# Designing a minibinder for a Dactylosporangium DUF5753 domain-containing protein

Target sequence: MRNFYESPELVVTMDHFVILRPAHVQYRLDFLEGVYVLQHPRSGRTRPAQEIRAQYGVHDVRLFHTSDRQTFGQVRRALIRALEWRAHYATSAEA

Starting binder: QNERERAQIIFKILAAFERAQREILSKARASGGGISLSDAKKILKEHFDKYRDEYGDVIPPEELEDILEEILEDLKERYNE

Computed backbone of the complex, before any changes:
Amino acid sequence: MRNFYESPELVVTMDHFVILRPAHVQYRLDFLEGVYVLQHPRSGRTRPAQEIRAQYGVHDVRLFHTSDRQTFGQVRRALIRALEWRAHYATSAEA
Amino acid sequence: QNERERAQIIFKILAAFERAQREILSKARASGGGISLSDAKKILKEHFDKYRDEYGDVIPPEELEDILEEILEDLKERYNE
Repeated sequence: MRNFYESPELVVTMDHFVILRPAHVQYRLDFLEGVYVLQHPRSGRTRPAQEIRAQYGVHDVRLFHTSDRQTFGQVRRALIRALEWRAHYATSAEA
Repeated sequence: QNERERAQIIFKILAAFERAQREILSKARASGGGISLSDAKKILKEHFDKYRDEYGDVIPPEELEDILEEILEDLKERYNE
């Protein structure tokens, strides 16, 4: 079993992006499309918040947000690796 | 429309550089001749020039520099781990 990221708030697995707090929500990686990142400016008084968003079915959903740059980078990189692994696995498994 | 498309391109750039950082750091740690942080930054800056050329008409220059700064800050943090 491979988890690309684990914390009390969030787990990134080979198949799911799992939010644990504030409430348990699972997103299937198969259904994520058009993943993108946003940085929200806060006029120089606080660290800017960053978001990861995607299309999930007909909805534009926020997968993750934080003002902790290091944590944001860790989660972003974990999602990137999970999506790359899934693309590779899907190609290999079906071929 | 243009803003979402730019943000998707930015994610793709960050994805490409996550892989590049892993490769550089793997080489820096595996060999006795390691790569200094300064040399690693230079390699990533040179690689980033391709993205300036490719996306310079789509992404404003100051946003491209912000992306590069984030990439280099990521590298610095990972290098010191």

Every structure here, and every verdict on whether binding rises, falls or holds, is computed rather than measured.

## Around the binder's first helix

Q: Up, down or flat: predicted binding after R19->N?

A: Down. In helix 1, R19 forms a salt bridge with the target's E84. Asparagine keeps only a hydrogen bond, so the lost charge pairing probably matters.

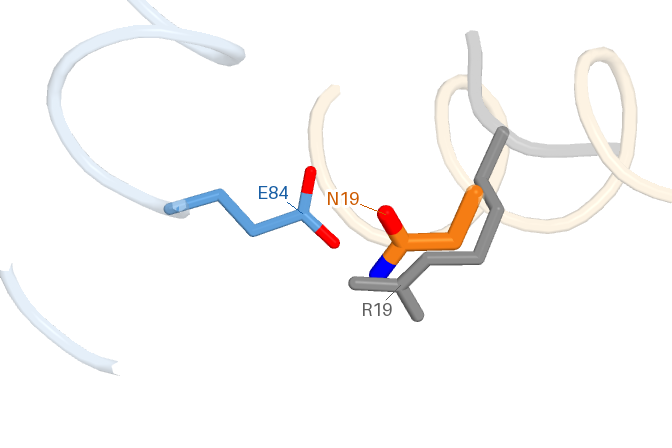
R19->N beside the target's E84, with the old side chain gray, the new one orange and target residues blue. Here and below, any dashes link polar atoms that lie close in one sampled model; the description keeps to bonds found in a majority of the models.

Q: Which way does predicted affinity move with Q8->V + I10->M + D74->F?

A: Sharply downward, with no reliable placement on the target. Valine cannot replace Q8's hydrogen bond to the target's G34 backbone, nor phenylalanine D74's salt bridges from helix 3 to target R76 and R77. I10 only grazed target V37. No single change can be blamed.

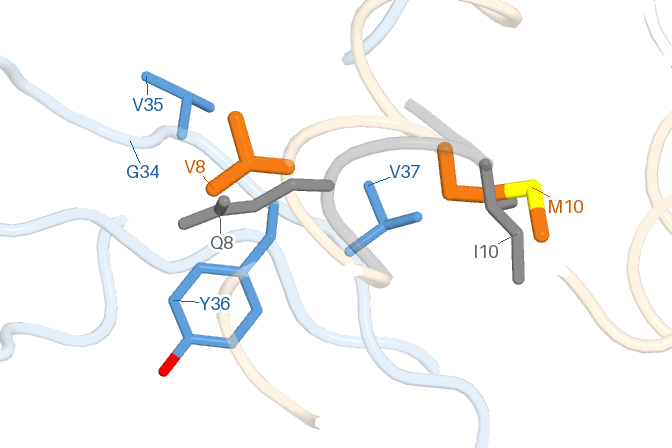
Q8->V + I10->M near target residues G34 to V37.

Q: Is A15->E a predicted gain or loss for binding?

A: Seemingly a wash. Glutamate rests against the target's I80 as alanine did, so the starting binder remains the working design.

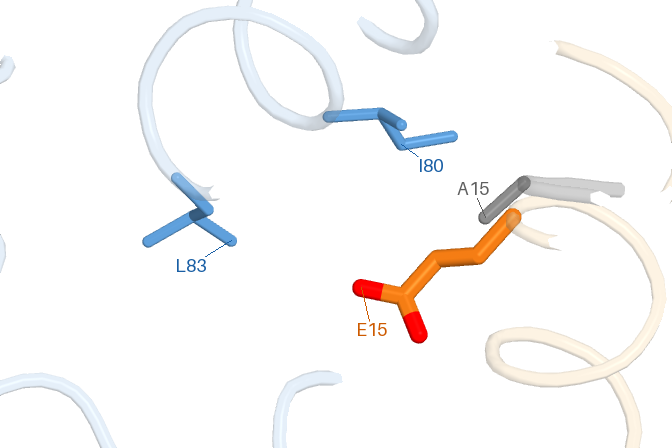
A15->E beside target I80 and L83.

Q: Does A7->P + A15->E + D74->R compromise modelled binding?

A: Yes, severely, and no convincing complex emerges. A15->E was tolerated alone, so suspicion falls on the others. Proline may distort helix 1 where it meets target Y36, and arginine at 74 would face the target's own arginines.

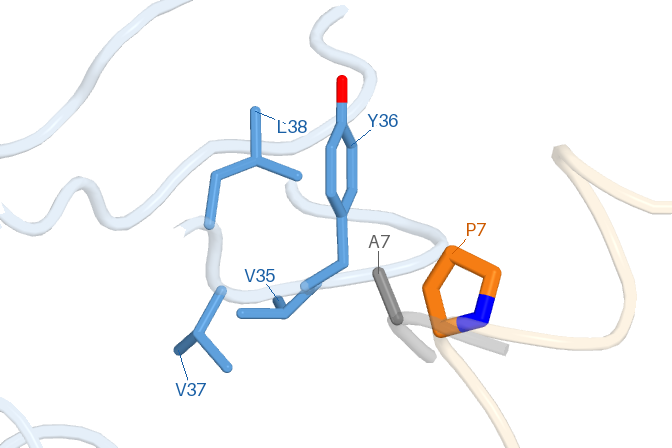
A7->P, overlaid on the earlier pose, near target V35 to L38.

Q: True or false: the A7->Q candidate and the working design are predicted to bind about equally?

A: True. Glutamine leans on the target's Y36 just as alanine does, with no evident benefit from its length.

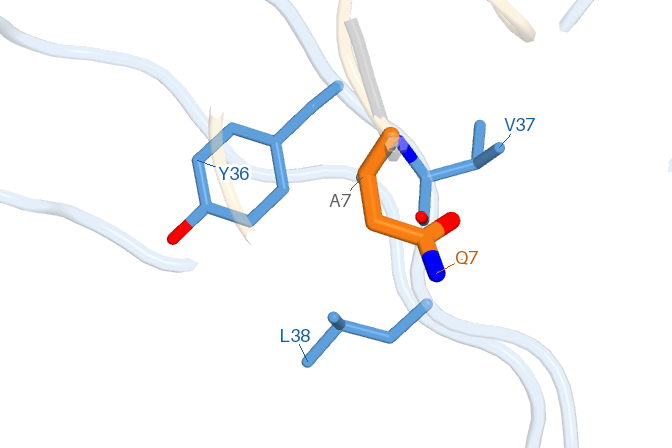
A7->Q beside target Y36, V37 and L38.

Q: Does computed binding go up, go down or stay flat after E18->R?

A: Far down, leaving the binding pose uncertain. The binder's E18 lies against target R77 and R81, which would probably repel another positive charge.

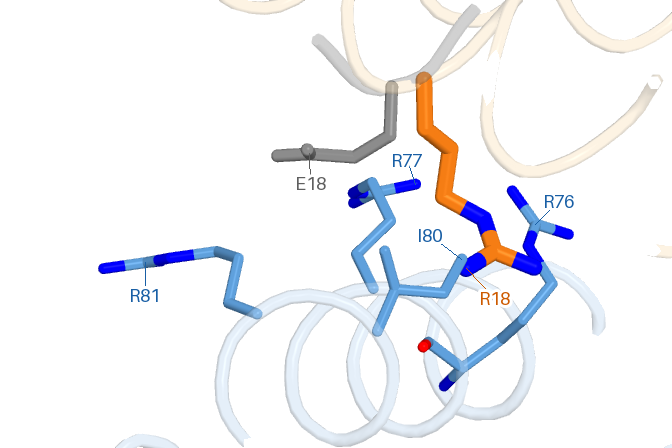
E18->R, overlaid on the earlier pose, among target R76, R77, I80 and R81.

## The target's arginine patch and its surroundings

Q: In which direction does D74->Q move predicted affinity?

A: Downward. The binder's aspartate pairs with target R76 and R77, whereas neutral glutamine only brushes them. Negative charge appears to be what this position supplies.

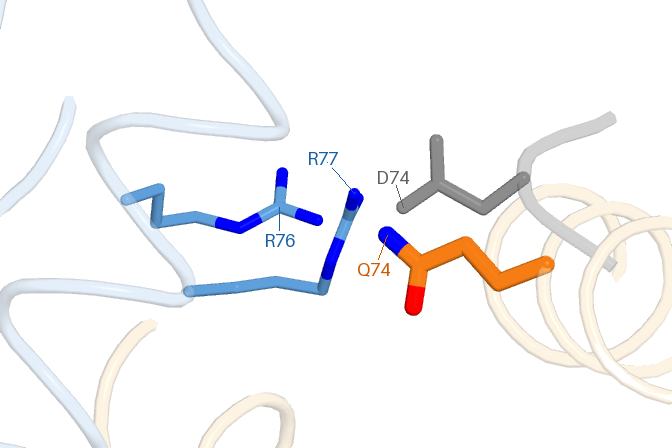
D74->Q facing target R76 and R77.

Q: Would you call F11->Y + E70->D + R78->Y a gain or a loss in predicted binding?

A: Seemingly a loss. Y11 adds target Y36 and V37 to the phenylalanine's contacts, and Y78 hydrogen-bonds to target R81. However, the shorter D70 gives up target Q50 and R76 and pairs with R69 instead. That trade may be the cost, though no candidate isolates it.

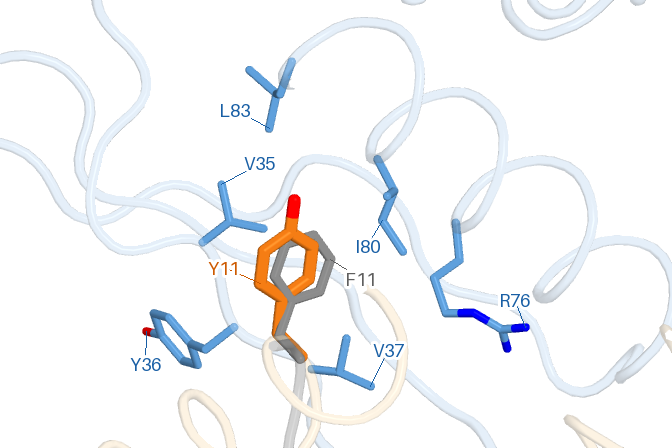
F11->Y among target V35 to V37, R76, I80 and L83.

Q: Is binding predicted to suffer with R78->D?

A: No, it is intact. The binder's R78 sits near the like-charged target R77, while aspartate forms salt bridges with R77 and R81. The contacts do not explain why this brings no gain, and the change is not kept.

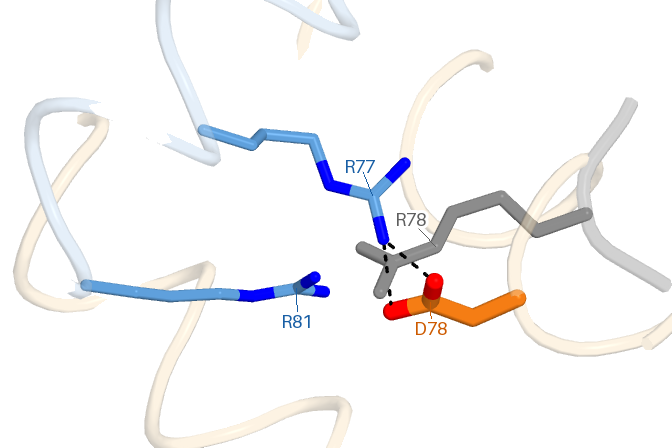
R78->D beside target R77 and R81.

Q: A7->V + E18->I + R78->E leaves predicted binding about equal to the working design's. True or false?

A: False; it is far worse, with no dependable pose. Isoleucine removes the binder's acid beside target R77 and R81, and branched valine may crowd target Y36. R78->E seems less suspect, since aspartate was tolerated there.

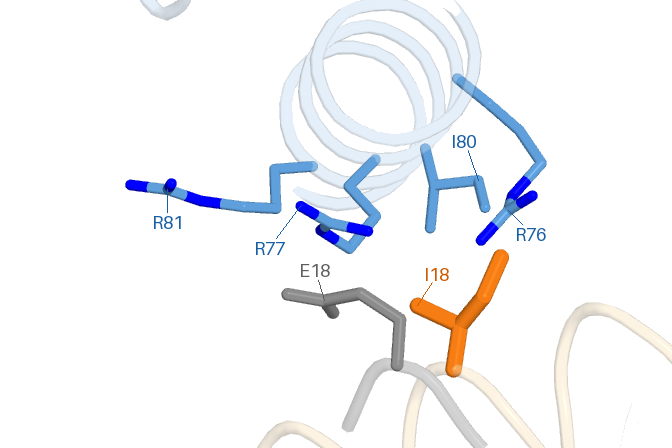
E18->I, overlaid on the earlier pose, among target R76, R77, I80 and R81.

Q: Up, down or flat: modelled binding after R78->I?

A: Flat. Isoleucine hardly reaches the target's R77. With positive, negative and nonpolar side chains faring alike, binder position 78 seems to contribute little.

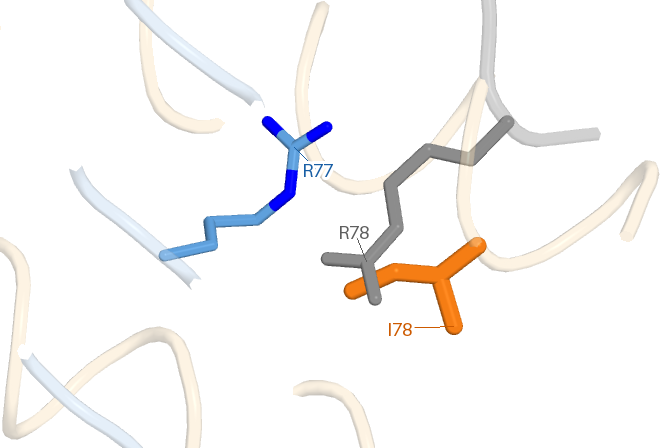
R78->I near target R77.

## The target's strand edge and the interface rim

Q: Where does A7->G take predicted affinity?

A: Upward, and this candidate becomes the working design. Alanine touched target Y36, whereas glycine makes a backbone-to-backbone hydrogen bond with target V37. The binder's E3 and I10 also settle against L38 and V37, respectively. Losing the side chain plausibly lets helix 1 lie closer to this strand.

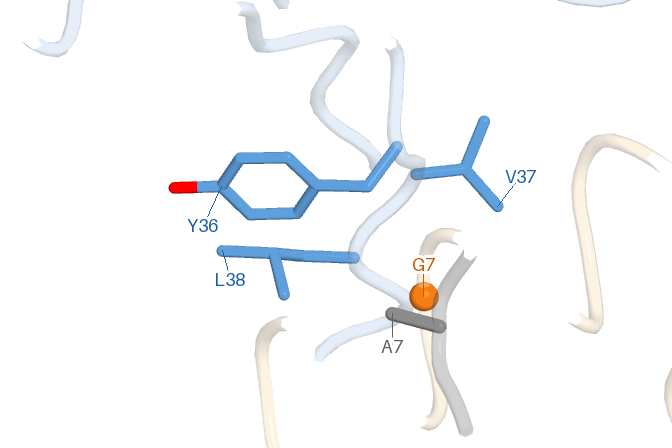
A7->G beside target Y36, V37 and L38.

Q: For predicted binding, is D66->N a gain or a loss?

A: Seemingly neither. In helix 3, D66 forms a salt bridge with target R42, while asparagine makes no lasting contact. That bridge appears dispensable, and the working design stands.

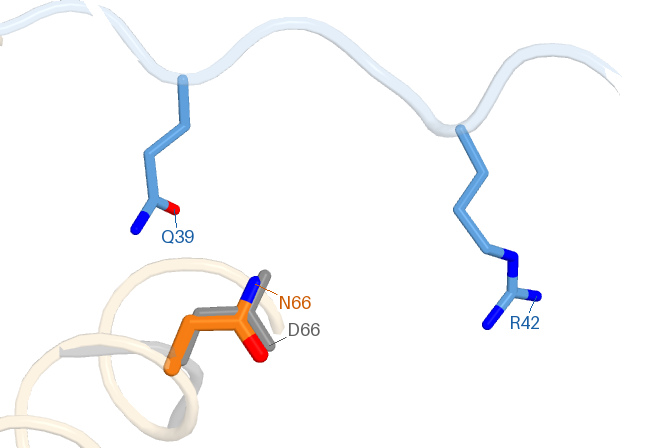
D66->N near target Q39 and R42.

Q: Does R22->A + D66->Q + E69->R compromise computed binding?

A: Yes. The binder loses R22's salt bridge to target E84, and those from D66 and E69 to target R42. None of the replacements holds a steady contact. Since D66's bridge was expendable alone, the other changes or the combined losses are likelier causes.

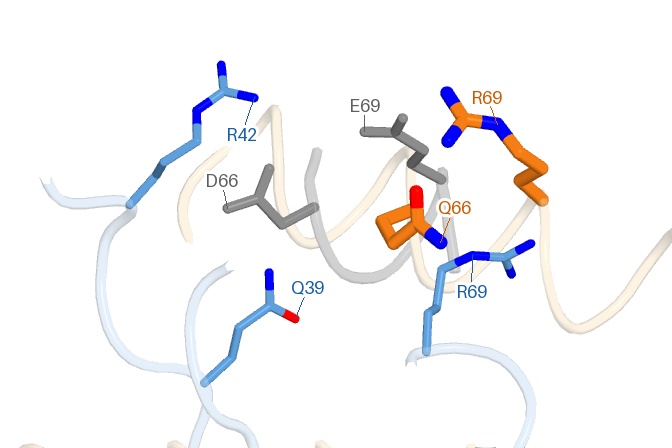
D66->Q + E69->R near target Q39, R42 and R69.

Q: True or false: E73->D leaves expected binding about the same?

A: True. Aspartate forms a salt bridge with target R69, which E73 scarcely reached, but the binder's E70, D74 and E77 lose theirs to that arginine. The pairings seem merely reshuffled, and the change is not kept.

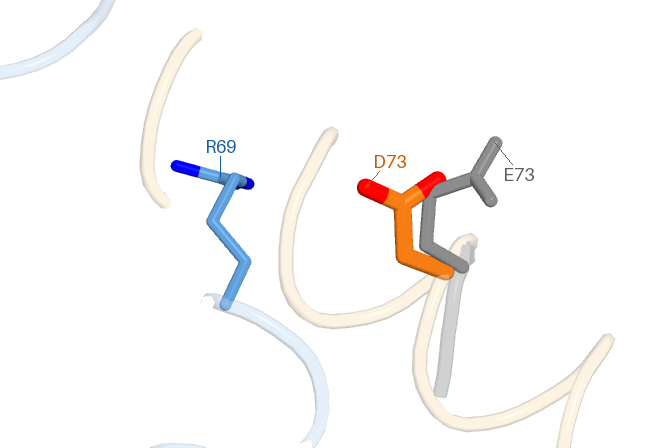
E73->D beside target R69.

## Across both contacting helices

Q: Is predicted binding up, down or flat after G7->T + A15->L + E70->R?

A: Far down, and the binder finds no trustworthy position. Threonine may obstruct the approach to target V37, leucine adds bulk against target I80, and arginine reverses a charge that paired with target R69 and R76. Their effects cannot be separated.

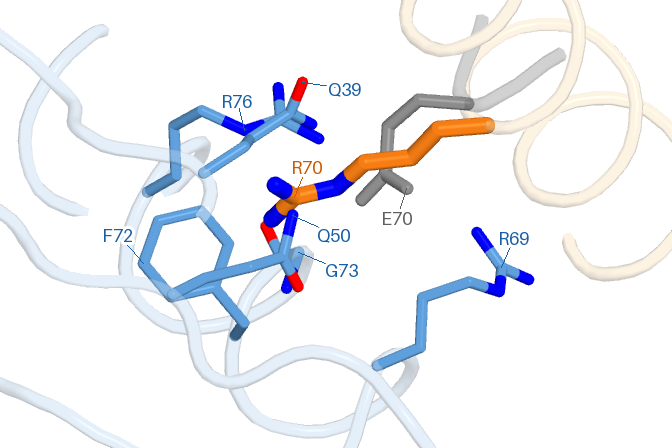
E70->R, overlaid on the earlier pose, near target Q50, R69 and R76.

Q: Which way does modelled affinity move with Q8->K + D66->Q + E77->W?

A: Upward, and all three changes enter the working design. K8 stays against target G34 and Y36 but loses the hydrogen bond to G34, and Q66 gives up target R42. The binder's W77 trades salt bridges with target R69 and R77 for broad packing against R69 and Q70, while F11 gains contact with target V37. The added packing may outweigh the polar losses, but no change earns the credit alone.

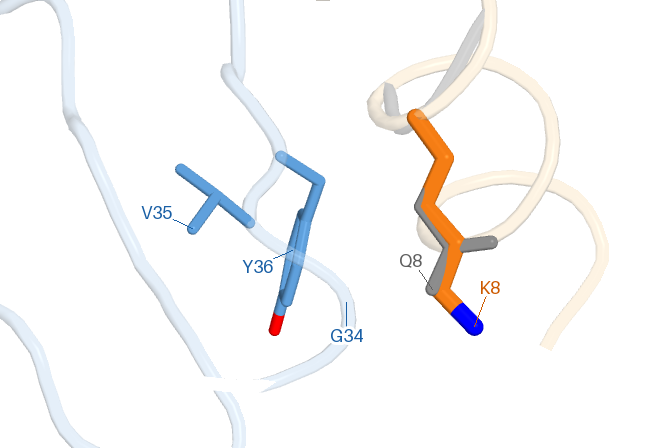
Q8->K beside target G34, V35 and Y36.

Q: Would you expect E3->G + I10->A + A15->F to be a gain or a loss in predicted binding?

A: Seemingly a large loss, so the working design stands. G3 and A10 keep only a faint hold on target L38 and V37. F15 reaches beyond target I80 to L83 and E84, but the pose shifts, parting binder F11 from V37 and breaking D74's bridge to target R76. Trimming at one end and adding bulk at the other may tilt helix 1.

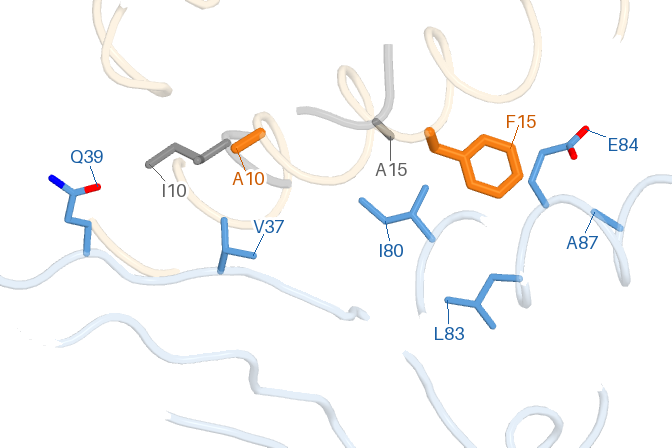
A15->F + I10->A near target V37, I80, L83 and E84.

## What this target wants

The best design carries A7->G + Q8->K + D66->Q + E77->W. It is predicted to bind far better than the starting binder, with a confidently modelled interface.

Final sequence: QNERERGKIIFKILAAFERAQREILSKARASGGGISLSDAKKILKEHFDKYRDEYGDVIPPEELEQILEEILEDLKWRYNE

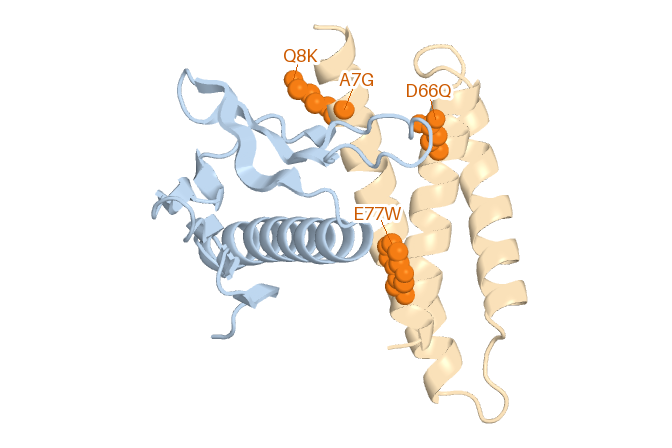
The final complex, with the target pale blue, the binder pale orange and side chains that differ from the start as orange spheres.

The predictions favor a first helix lying close to the target's Y36 to L38 strand. Glycine suits binder position 7, with E3 and I10 providing packing on either side. F11 fills the nonpolar surface of target V35, V37, I80 and L83, while L14 meets R76 and A15 meets I80.

They also favor complementary charges: acids at binder positions 18, 70 and 74 facing target R76, R77 and R81, and arginines at 19 and probably 22 toward target E84. Tryptophan at binder position 77 fits against target R69 and Q70, though it was tried only alongside other changes. Positions 66, 73 and 78 appear forgiving.

The clearest things to avoid are a positive charge at binder position 18 and loss of charge at 19 or 74. Proline, valine or threonine at 7, large hydrophobic residues at 15 and arginine at 70 or 74 are also suspect, although each appeared only in combinations.